Researcher: How does a binder cover a site where greasy side chains lie among acidic groups and a lysine, without stranding charges away from water? That is the problem posed by this response regulator receiver domain-containing protein from Pedobacter.

Target: MIAEKKTNKFRLSRILAVEDDKDLAEIIQEVFDQSGYQSLILRRSEDIIDQMFDFKPDLVLLDYLLPGINGGELCGQIKRHQAFSKIPVIIYSAYPKVLTSLGDYGCDLFLPKPFDLDELAKHIETLLLKKEHSTLLH

Starting design, an 89-residue minibinder: MRRDLQIKALIKQAKSALKENIDAAEFSDISREEAEPFKKFLEDMGELIKDLAVIVKNREELKEEFKEAKEVYNEAVDARKERFGEYEQ

Folding the sequences together gives this model.
Amino acid sequence: MIAEKKTNKFRLSRILAVEDDKDLAEIIQEVFDQSGYQSLILRRSEDIIDQMFDFKPDLVLLDYLLPGINGGELCGQIKRHQAFSKIPVIIYSAYPKVLTSLGDYGCDLFLPKPFDLDELAKHIETLLLKKEHSTLLH
Amino acid sequence: MRRDLQIKALIKQAKSALKENIDAAEFSDISREEAEPFKKFLEDMGELIKDLAVIVKNREELKEEFKEAKEVYNEAVDARKERFGEYEQ
């Protein structure tokens, strides 16, 4: 029996992801499905702020190397926007330049590819818990 | 999560990550100083490929996906040598 605990609020959480690779999008979708998240996965974004308003995600997951605007710049747009700056953002990449020369994108977590699926799910839960505590303290 | 699904996902991610490194557009902007992180990445992927070879040897359903990832790894190594061999001259 895989009964979910009644106090688990995270199964209602909404996750926006931007990933242009079909294989990785399928992997990420499977993680979201197994965790019960509601999700929207885009192949690219020109107006991430519009999508933040439309979808109202609780967490954003970004590949760094994207056509058009890269994930670091998308993260910067989110973190500079007053309405969304506290929404957790995970950036992931296999691109070594990101790992050594760009430093702090303002994201809440950076994951090198390849990453473990269980570790990704755990990181999402941890970041959602931190967001919930920050909101509920007042 | 099932162990075989996790290993299969790891193989698919490795193949995807290696294809990103083969993409000529991203490599065209790399200076010699930026080359060391790419070398480190391929060394780390080489160790992952070796580990995966052990893990999948008795799992027929994973061997084909592993072979594809290993081929992409070999292509990435060859492409890197060709690019940065030119810089060393």

Modeller: Every structure here is predicted, and every binding outcome is computed from the modelled interface, not measured. Initially, the binder's first helix lies against target L24, I27, P114, F115 and L117, with binder E20 pairing with target K113. Its second helix reaches the target loop around A94.

Researcher: What comes of E to N at position 26 of the binder, with S to N at position 28?

Modeller: Predicted binding is about the same. Position 26 is in the first helix and 28 in the following loop, and neither steadily touches the target before or after. Binder M1 loses its contact with target L117 at no apparent cost. The start remains the best design so far.

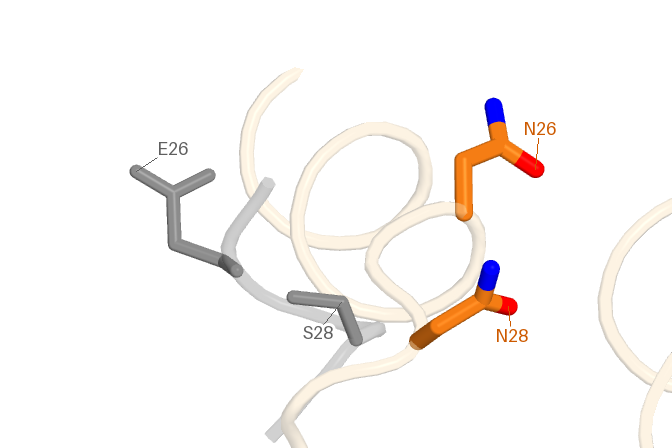
E to N at position 26 and S to N at position 28, with old side chains gray and new ones orange, and no target residue, otherwise blue, near enough to draw. Throughout, dashed lines are the polar contacts of just the one model drawn; only those that persist from model to model count as bonds in the text.

Researcher: And L to F at position 10?

Modeller: There is no real predicted change, so L stays. This first-helix leucine rests on target P114, while the larger ring also reaches F115 and D116. Touching more of the target does not automatically improve a design.

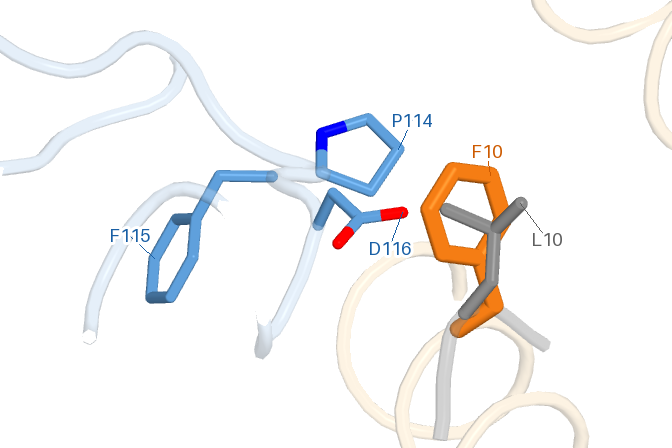
L to F at position 10, beside target P114, F115 and D116.

Researcher: What about E to D at position 26?

Modeller: The prediction holds level, and the mutation is dropped. Aspartate keeps the negative charge on a shorter side chain, and neither acid makes a lasting target contact.

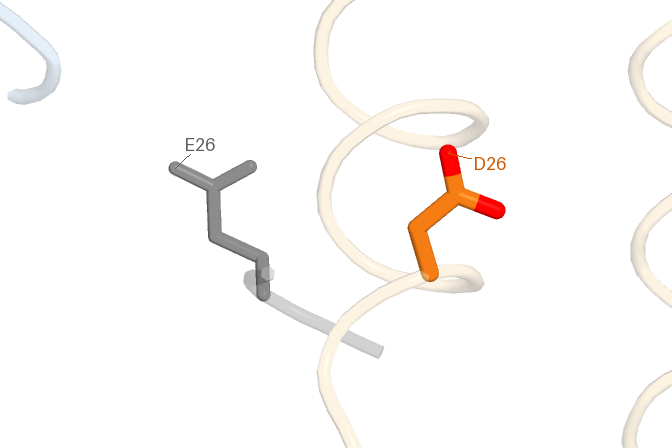
E to D at position 26, with no target residue close enough to draw.

Researcher: How does F to H at position 38 fare?

Modeller: Predicted binding is essentially unchanged, and F stays. From the second helix, phenylalanine leans on target P96, whereas the more polar histidine only grazes Y95. That suggests this particular P96 contact contributes little.

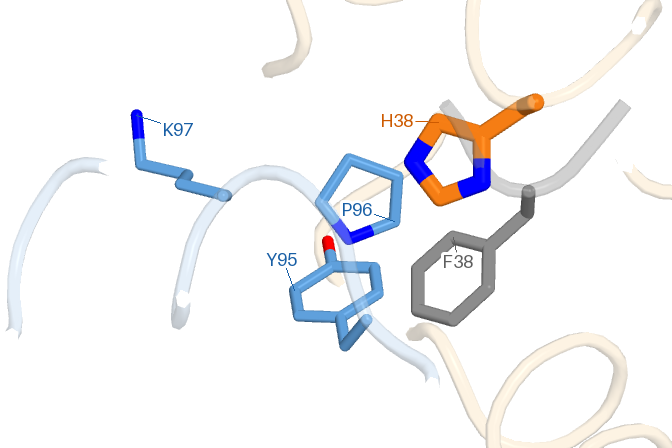
F to H at position 38, near target Y95, P96 and K97.

Researcher: And E to Q at position 26?

Modeller: This step brings neither a predicted gain nor a loss, and is set aside. Glutamine removes the charge at a similar size, but like glutamate it has no stable partner on the target.

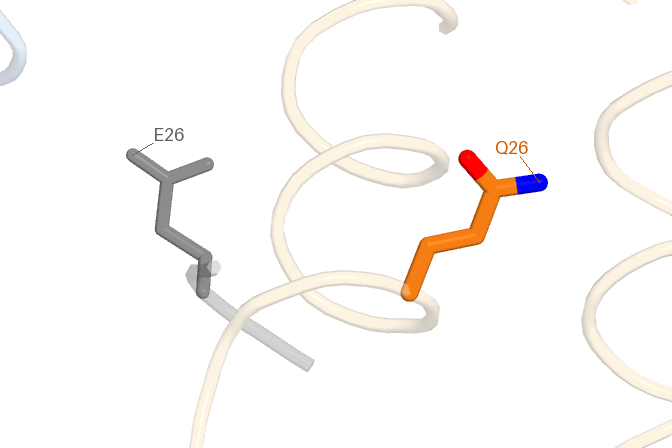
E to Q at position 26, with no target residue within drawing range.

Researcher: What of L to A at position 10, together with E to N at position 26?

Modeller: The pair ties with the start in predicted binding and is not kept. Alanine gives up target P114, and position 26 remains unengaged. Binder L5 and Q6 pick up target L117, while binder F38 leaves target P96. Position 10 seems to tolerate both small and large nonpolar side chains.

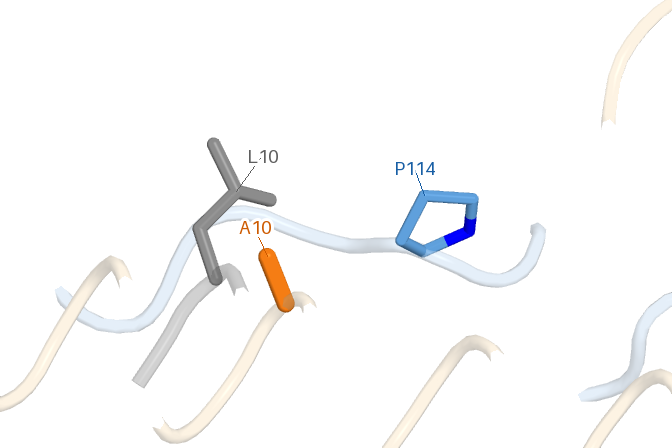
L to A at position 10, beside target P114.

Researcher: What happens with L to I at position 5 and A to E at position 17?

Modeller: Predicted binding is weaker, so both are dropped. In the starting first helix, L5 lies against target E30, and A17 skims target A94 and K113. The mutant cannot be placed reliably, so its contacts are unknown. A long acid may crowd position 17, but the two effects cannot be separated.

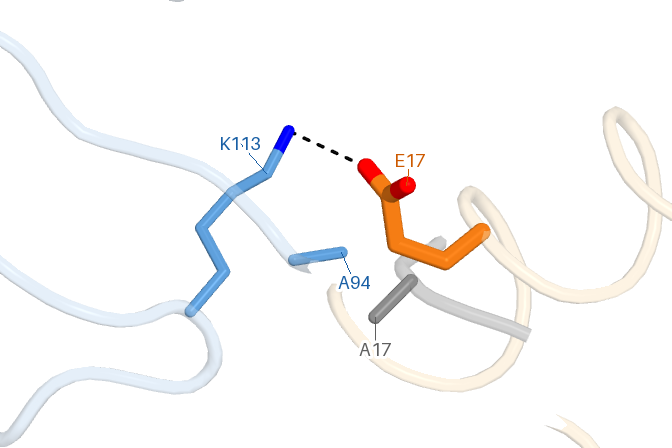
A to E at position 17, with target A94 and K113.

Researcher: And Q to A at position 13?

Modeller: That is a predicted loss, and Q stays. This first-helix glutamine fits against target L24, P114 and F115 and hydrogen-bonds to the F115 backbone. With alanine there is no trustworthy model of the complex. A methyl group probably leaves too much space unfilled, and it cannot make that bond either.

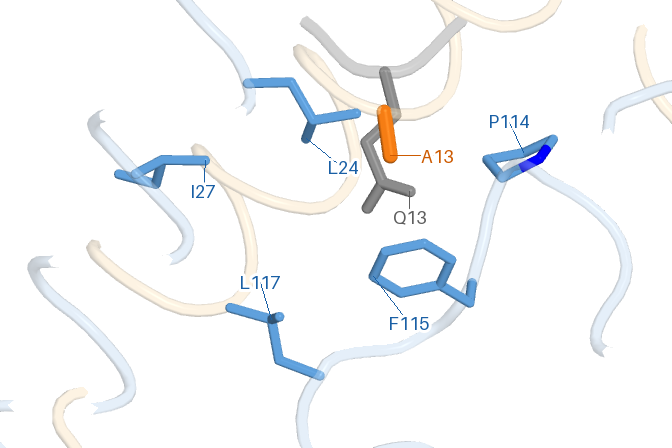
Q to A at position 13, among target L24, I27, P114, F115 and L117.

Researcher: How about E to M at position 20 with L to I at position 48?

Modeller: The result is weaker predicted binding, leaving the start in place. Binder E20, in the first helix, touches target L65 and forms a salt bridge with K113, despite the nearby acid D63. Binder L48, in the second helix, just brushes target P114. The mutant's placement is uncertain. Losing the salt bridge is a plausible cause, though neither mutation is isolated.

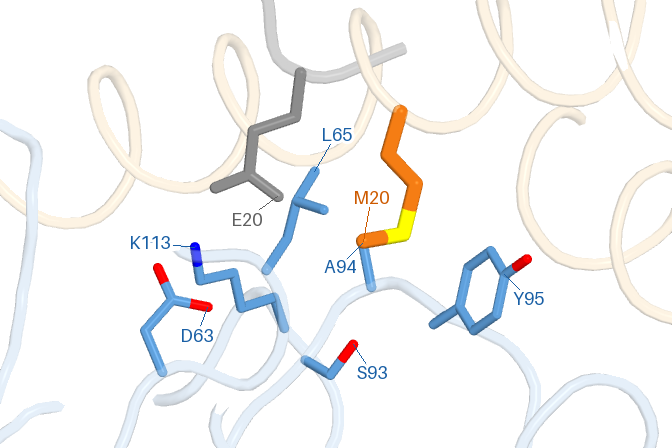
E to M at position 20, with target residues including D63, L65 and K113.

Researcher: What follows from K to H at position 12 and A to F at position 24?

Modeller: A predicted gain makes this the best design so far. Both sit in the first helix. Lysine touches target I27, and histidine keeps that contact while adding D23. Alanine has no lasting contact, whereas phenylalanine reaches target Y95 and L99, suitable nonpolar partners for a ring. Binder A17 also settles against target K113, and binder F38 against target L99. Either mutation, or both, may be responsible.

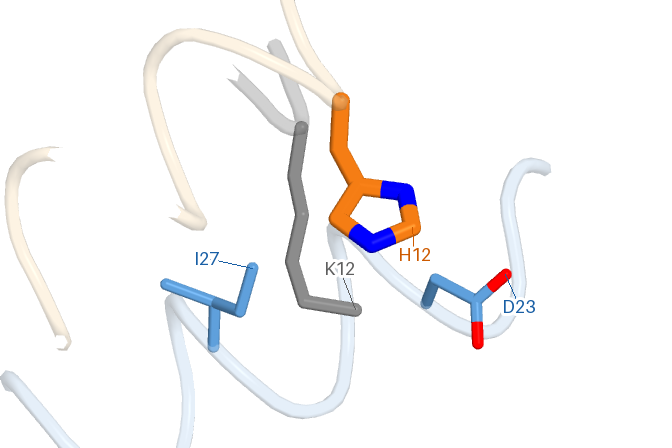
K to H at position 12, beside target D23 and I27.

Researcher: On that background, what does Q to L at position 13 do?

Modeller: Predicted binding is stronger, and the mutation is carried forward. Leucine forfeits the hydrogen bond to the target backbone but keeps L24, P114 and F115 and adds K113. Binder M45 also meets target P114. Taken with the alanine result, this suggests that filling this largely nonpolar spot matters more than the hydrogen bond.

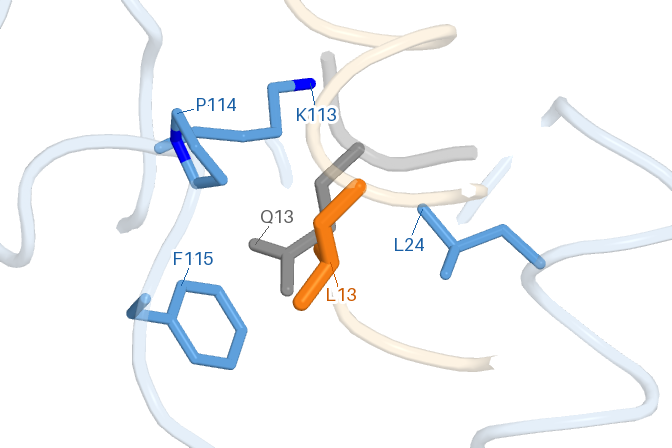
Q to L at position 13, among target L24, K113, P114 and F115.

Researcher: And F to L at position 66?

Modeller: It gives a predicted gain and joins the best design so far. Neither side chain at this third-helix position steadily touches the target, so the contacts do not explain the result.

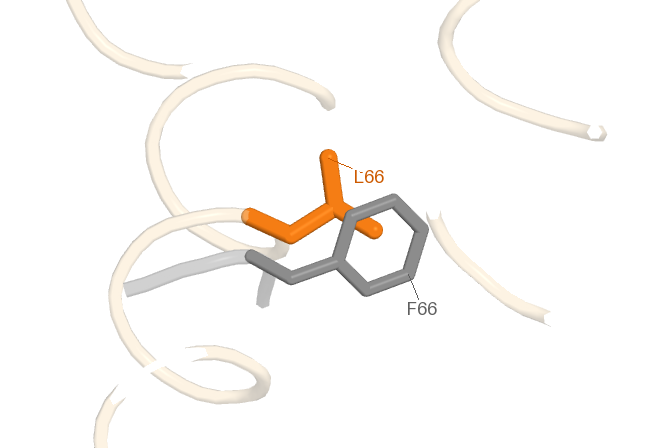
F to L at position 66, with no target residue near enough to show.

Researcher: What about P to R at position 37?

Modeller: Predicted binding hardly moves, so P stays. In the second helix, proline now touches target V98, while arginine reaches T100. Nearby contacts reshuffle: binder N21 gains a hydrogen bond to the target A94 backbone, for example, and binder F38 loses target Y95. These exchanges may cancel.

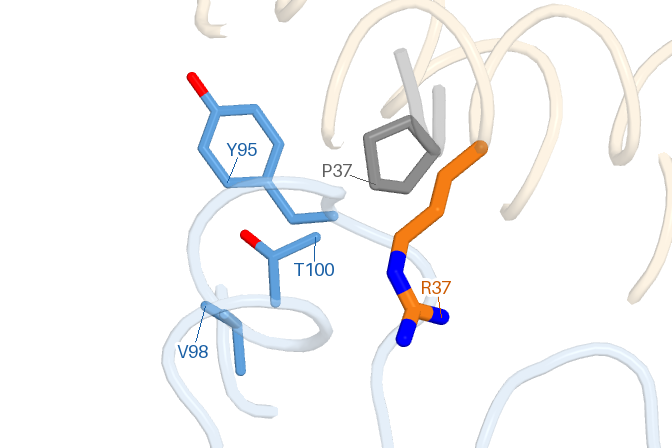
P to R at position 37, near target Y95, V98 and T100.

Researcher: How do E to A at position 20 and F to R at position 41 turn out?

Modeller: Together they bring a predicted loss and are discarded. Alanine touches target A94 and Y95 but lacks glutamate's salt bridge to K113 and hydrogen bond to the A94 backbone. In the second helix, arginine trades the ring's contacts with target A94 and Y95 for a hydrogen bond to the K113 backbone. Removing an acid and adding a positive charge near that lysine could each be unfavorable.

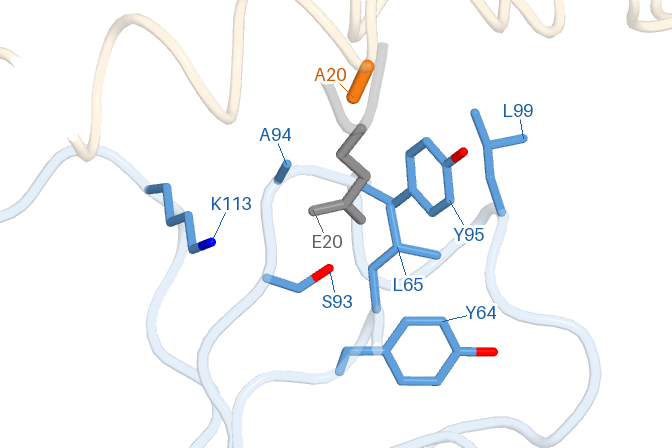
E to A at position 20, with target residues including A94, Y95 and K113.

Researcher: And A to G at position 17 with E to K at position 71?

Modeller: Binding is predicted to be stronger, and both are kept. Alanine presses against target A94 and K113, which glycine only skims. Position 71, in the third helix, has no stable target contact either way. Removing a methyl group might ease a tight fit, or the charge reversal might suit an acidic target, but the contacts establish neither.

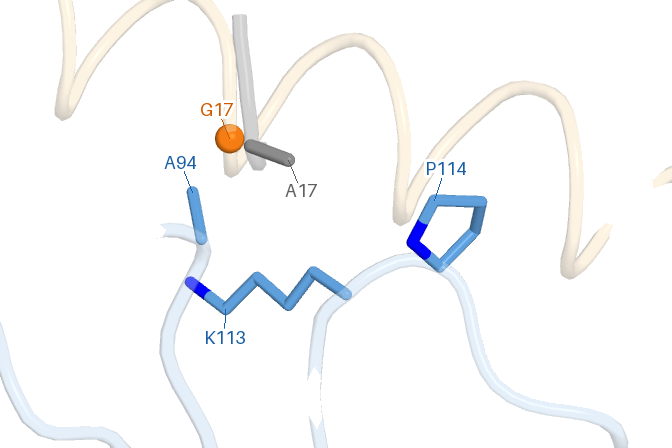
A to G at position 17, beside target A94, K113 and P114.

Researcher: What comes of F to N at position 27 and M to I at position 45?

Modeller: The prediction matches the best design so far, which stands. First-helix position 27 is unengaged with either residue. At second-helix position 45, both hydrophobic side chains rest on target P114, so isoleucine seems an adequate substitute. Binder L10 slips off that proline without evident cost.

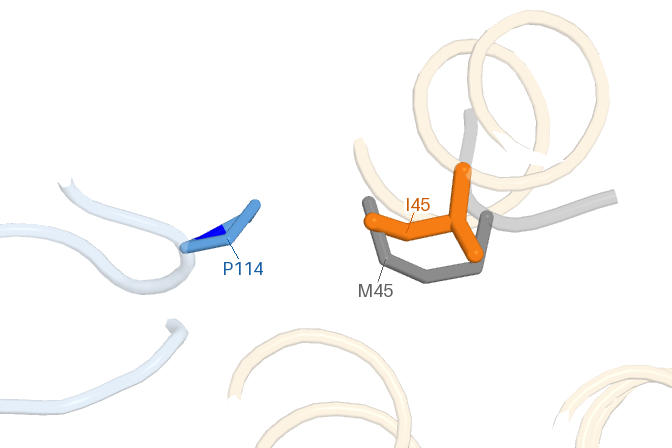
M to I at position 45, beside target P114.

Researcher: What about Q to K at position 6 and D to E at position 29?

Modeller: Predicted binding is comparable, and neither is retained. The first-helix glutamine hydrogen-bonds to target D118 and the L117 backbone. Lysine still lies against L117 but replaces those bonds with a salt bridge to D118, possibly an even trade. Loop position 29 has no steady partner either way, and binder R2 gains a salt bridge with target E30. Extra charge pairs need not help, since forming them costs some hydration.

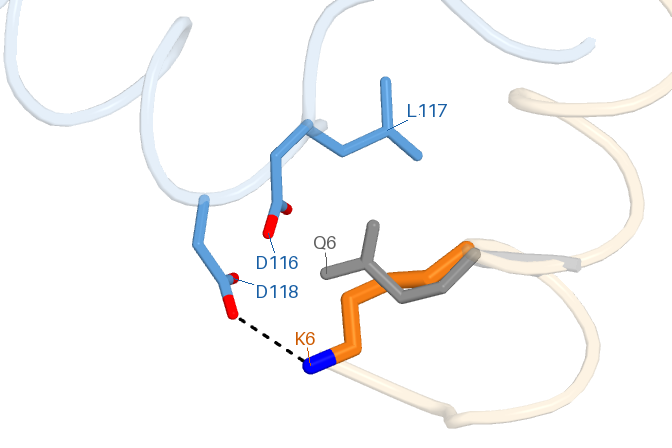
Q to K at position 6, near target D116, L117 and D118.

Researcher: And E to S at position 20 with N to Y at position 21?

Modeller: The predicted loss is large, and both are dropped. Binder E20 now lies against target L65, S93, A94 and Y95, hydrogen-bonds to S93 and the A94 backbone, and pairs with K113. Short, neutral serine scarcely reaches L65, Y95 and K113. Neighboring binder position 21 has no steady contact before or after. The broken glutamate network is the likelier cause, although tyrosine may contribute.

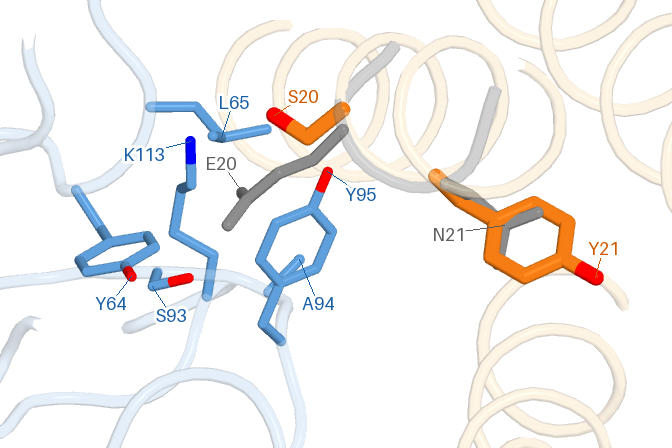
E to S at position 20 and N to Y at position 21, with target residues including L65, S93, A94, Y95 and K113.

Researcher: Which design is best overall?

Modeller: It combines K to H at position 12, Q to L at position 13, A to G at position 17, A to F at position 24, F to L at position 66 and E to K at position 71. Its predicted binding is far stronger than the start's, and its interface is modelled with confidence.

Final design: MRRDLQIKALIHLAKSGLKENIDFAEFSDISREEAEPFKKFLEDMGELIKDLAVIVKNREELKEELKEAKKVYNEAVDARKERFGEYEQ

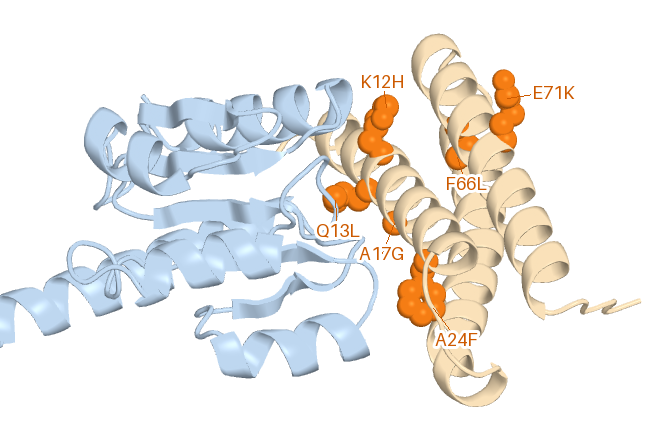
The whole final complex, with the target pale blue, the binder pale orange and side chains that differ from the start as orange spheres.

Researcher: So what does this target want from a binder?

Modeller: The predictions favor a first helix with a hydrophobic anchor and a charged one. Position 13 does best with leucine against target L24, P114 and F115. Position 20 appears to need glutamate's reach and charge to engage target K113, S93 and A94, though it is only ever replaced alongside another mutation.

Around them, binder L5, A9 and H12 cover the patch around target I27 and L117, and a polar side chain at position 6 meets target D118. From the second helix, F38, F41 and M45 supply nonpolar contacts with target Y95, A94 and P114, respectively. Binder H12 with F24, and G17 with K71, are favored only as pairs, and F24 has no steady contact in the final model. Binder L66 is favored for reasons the interface does not reveal, while positions 10, 26, 37 and 38 tolerate the substitutions tried.

The predictions argue against shrinking position 13 to alanine or removing the acid at 20 and, more tentatively, against a long acid at 17 or a positive charge at 41.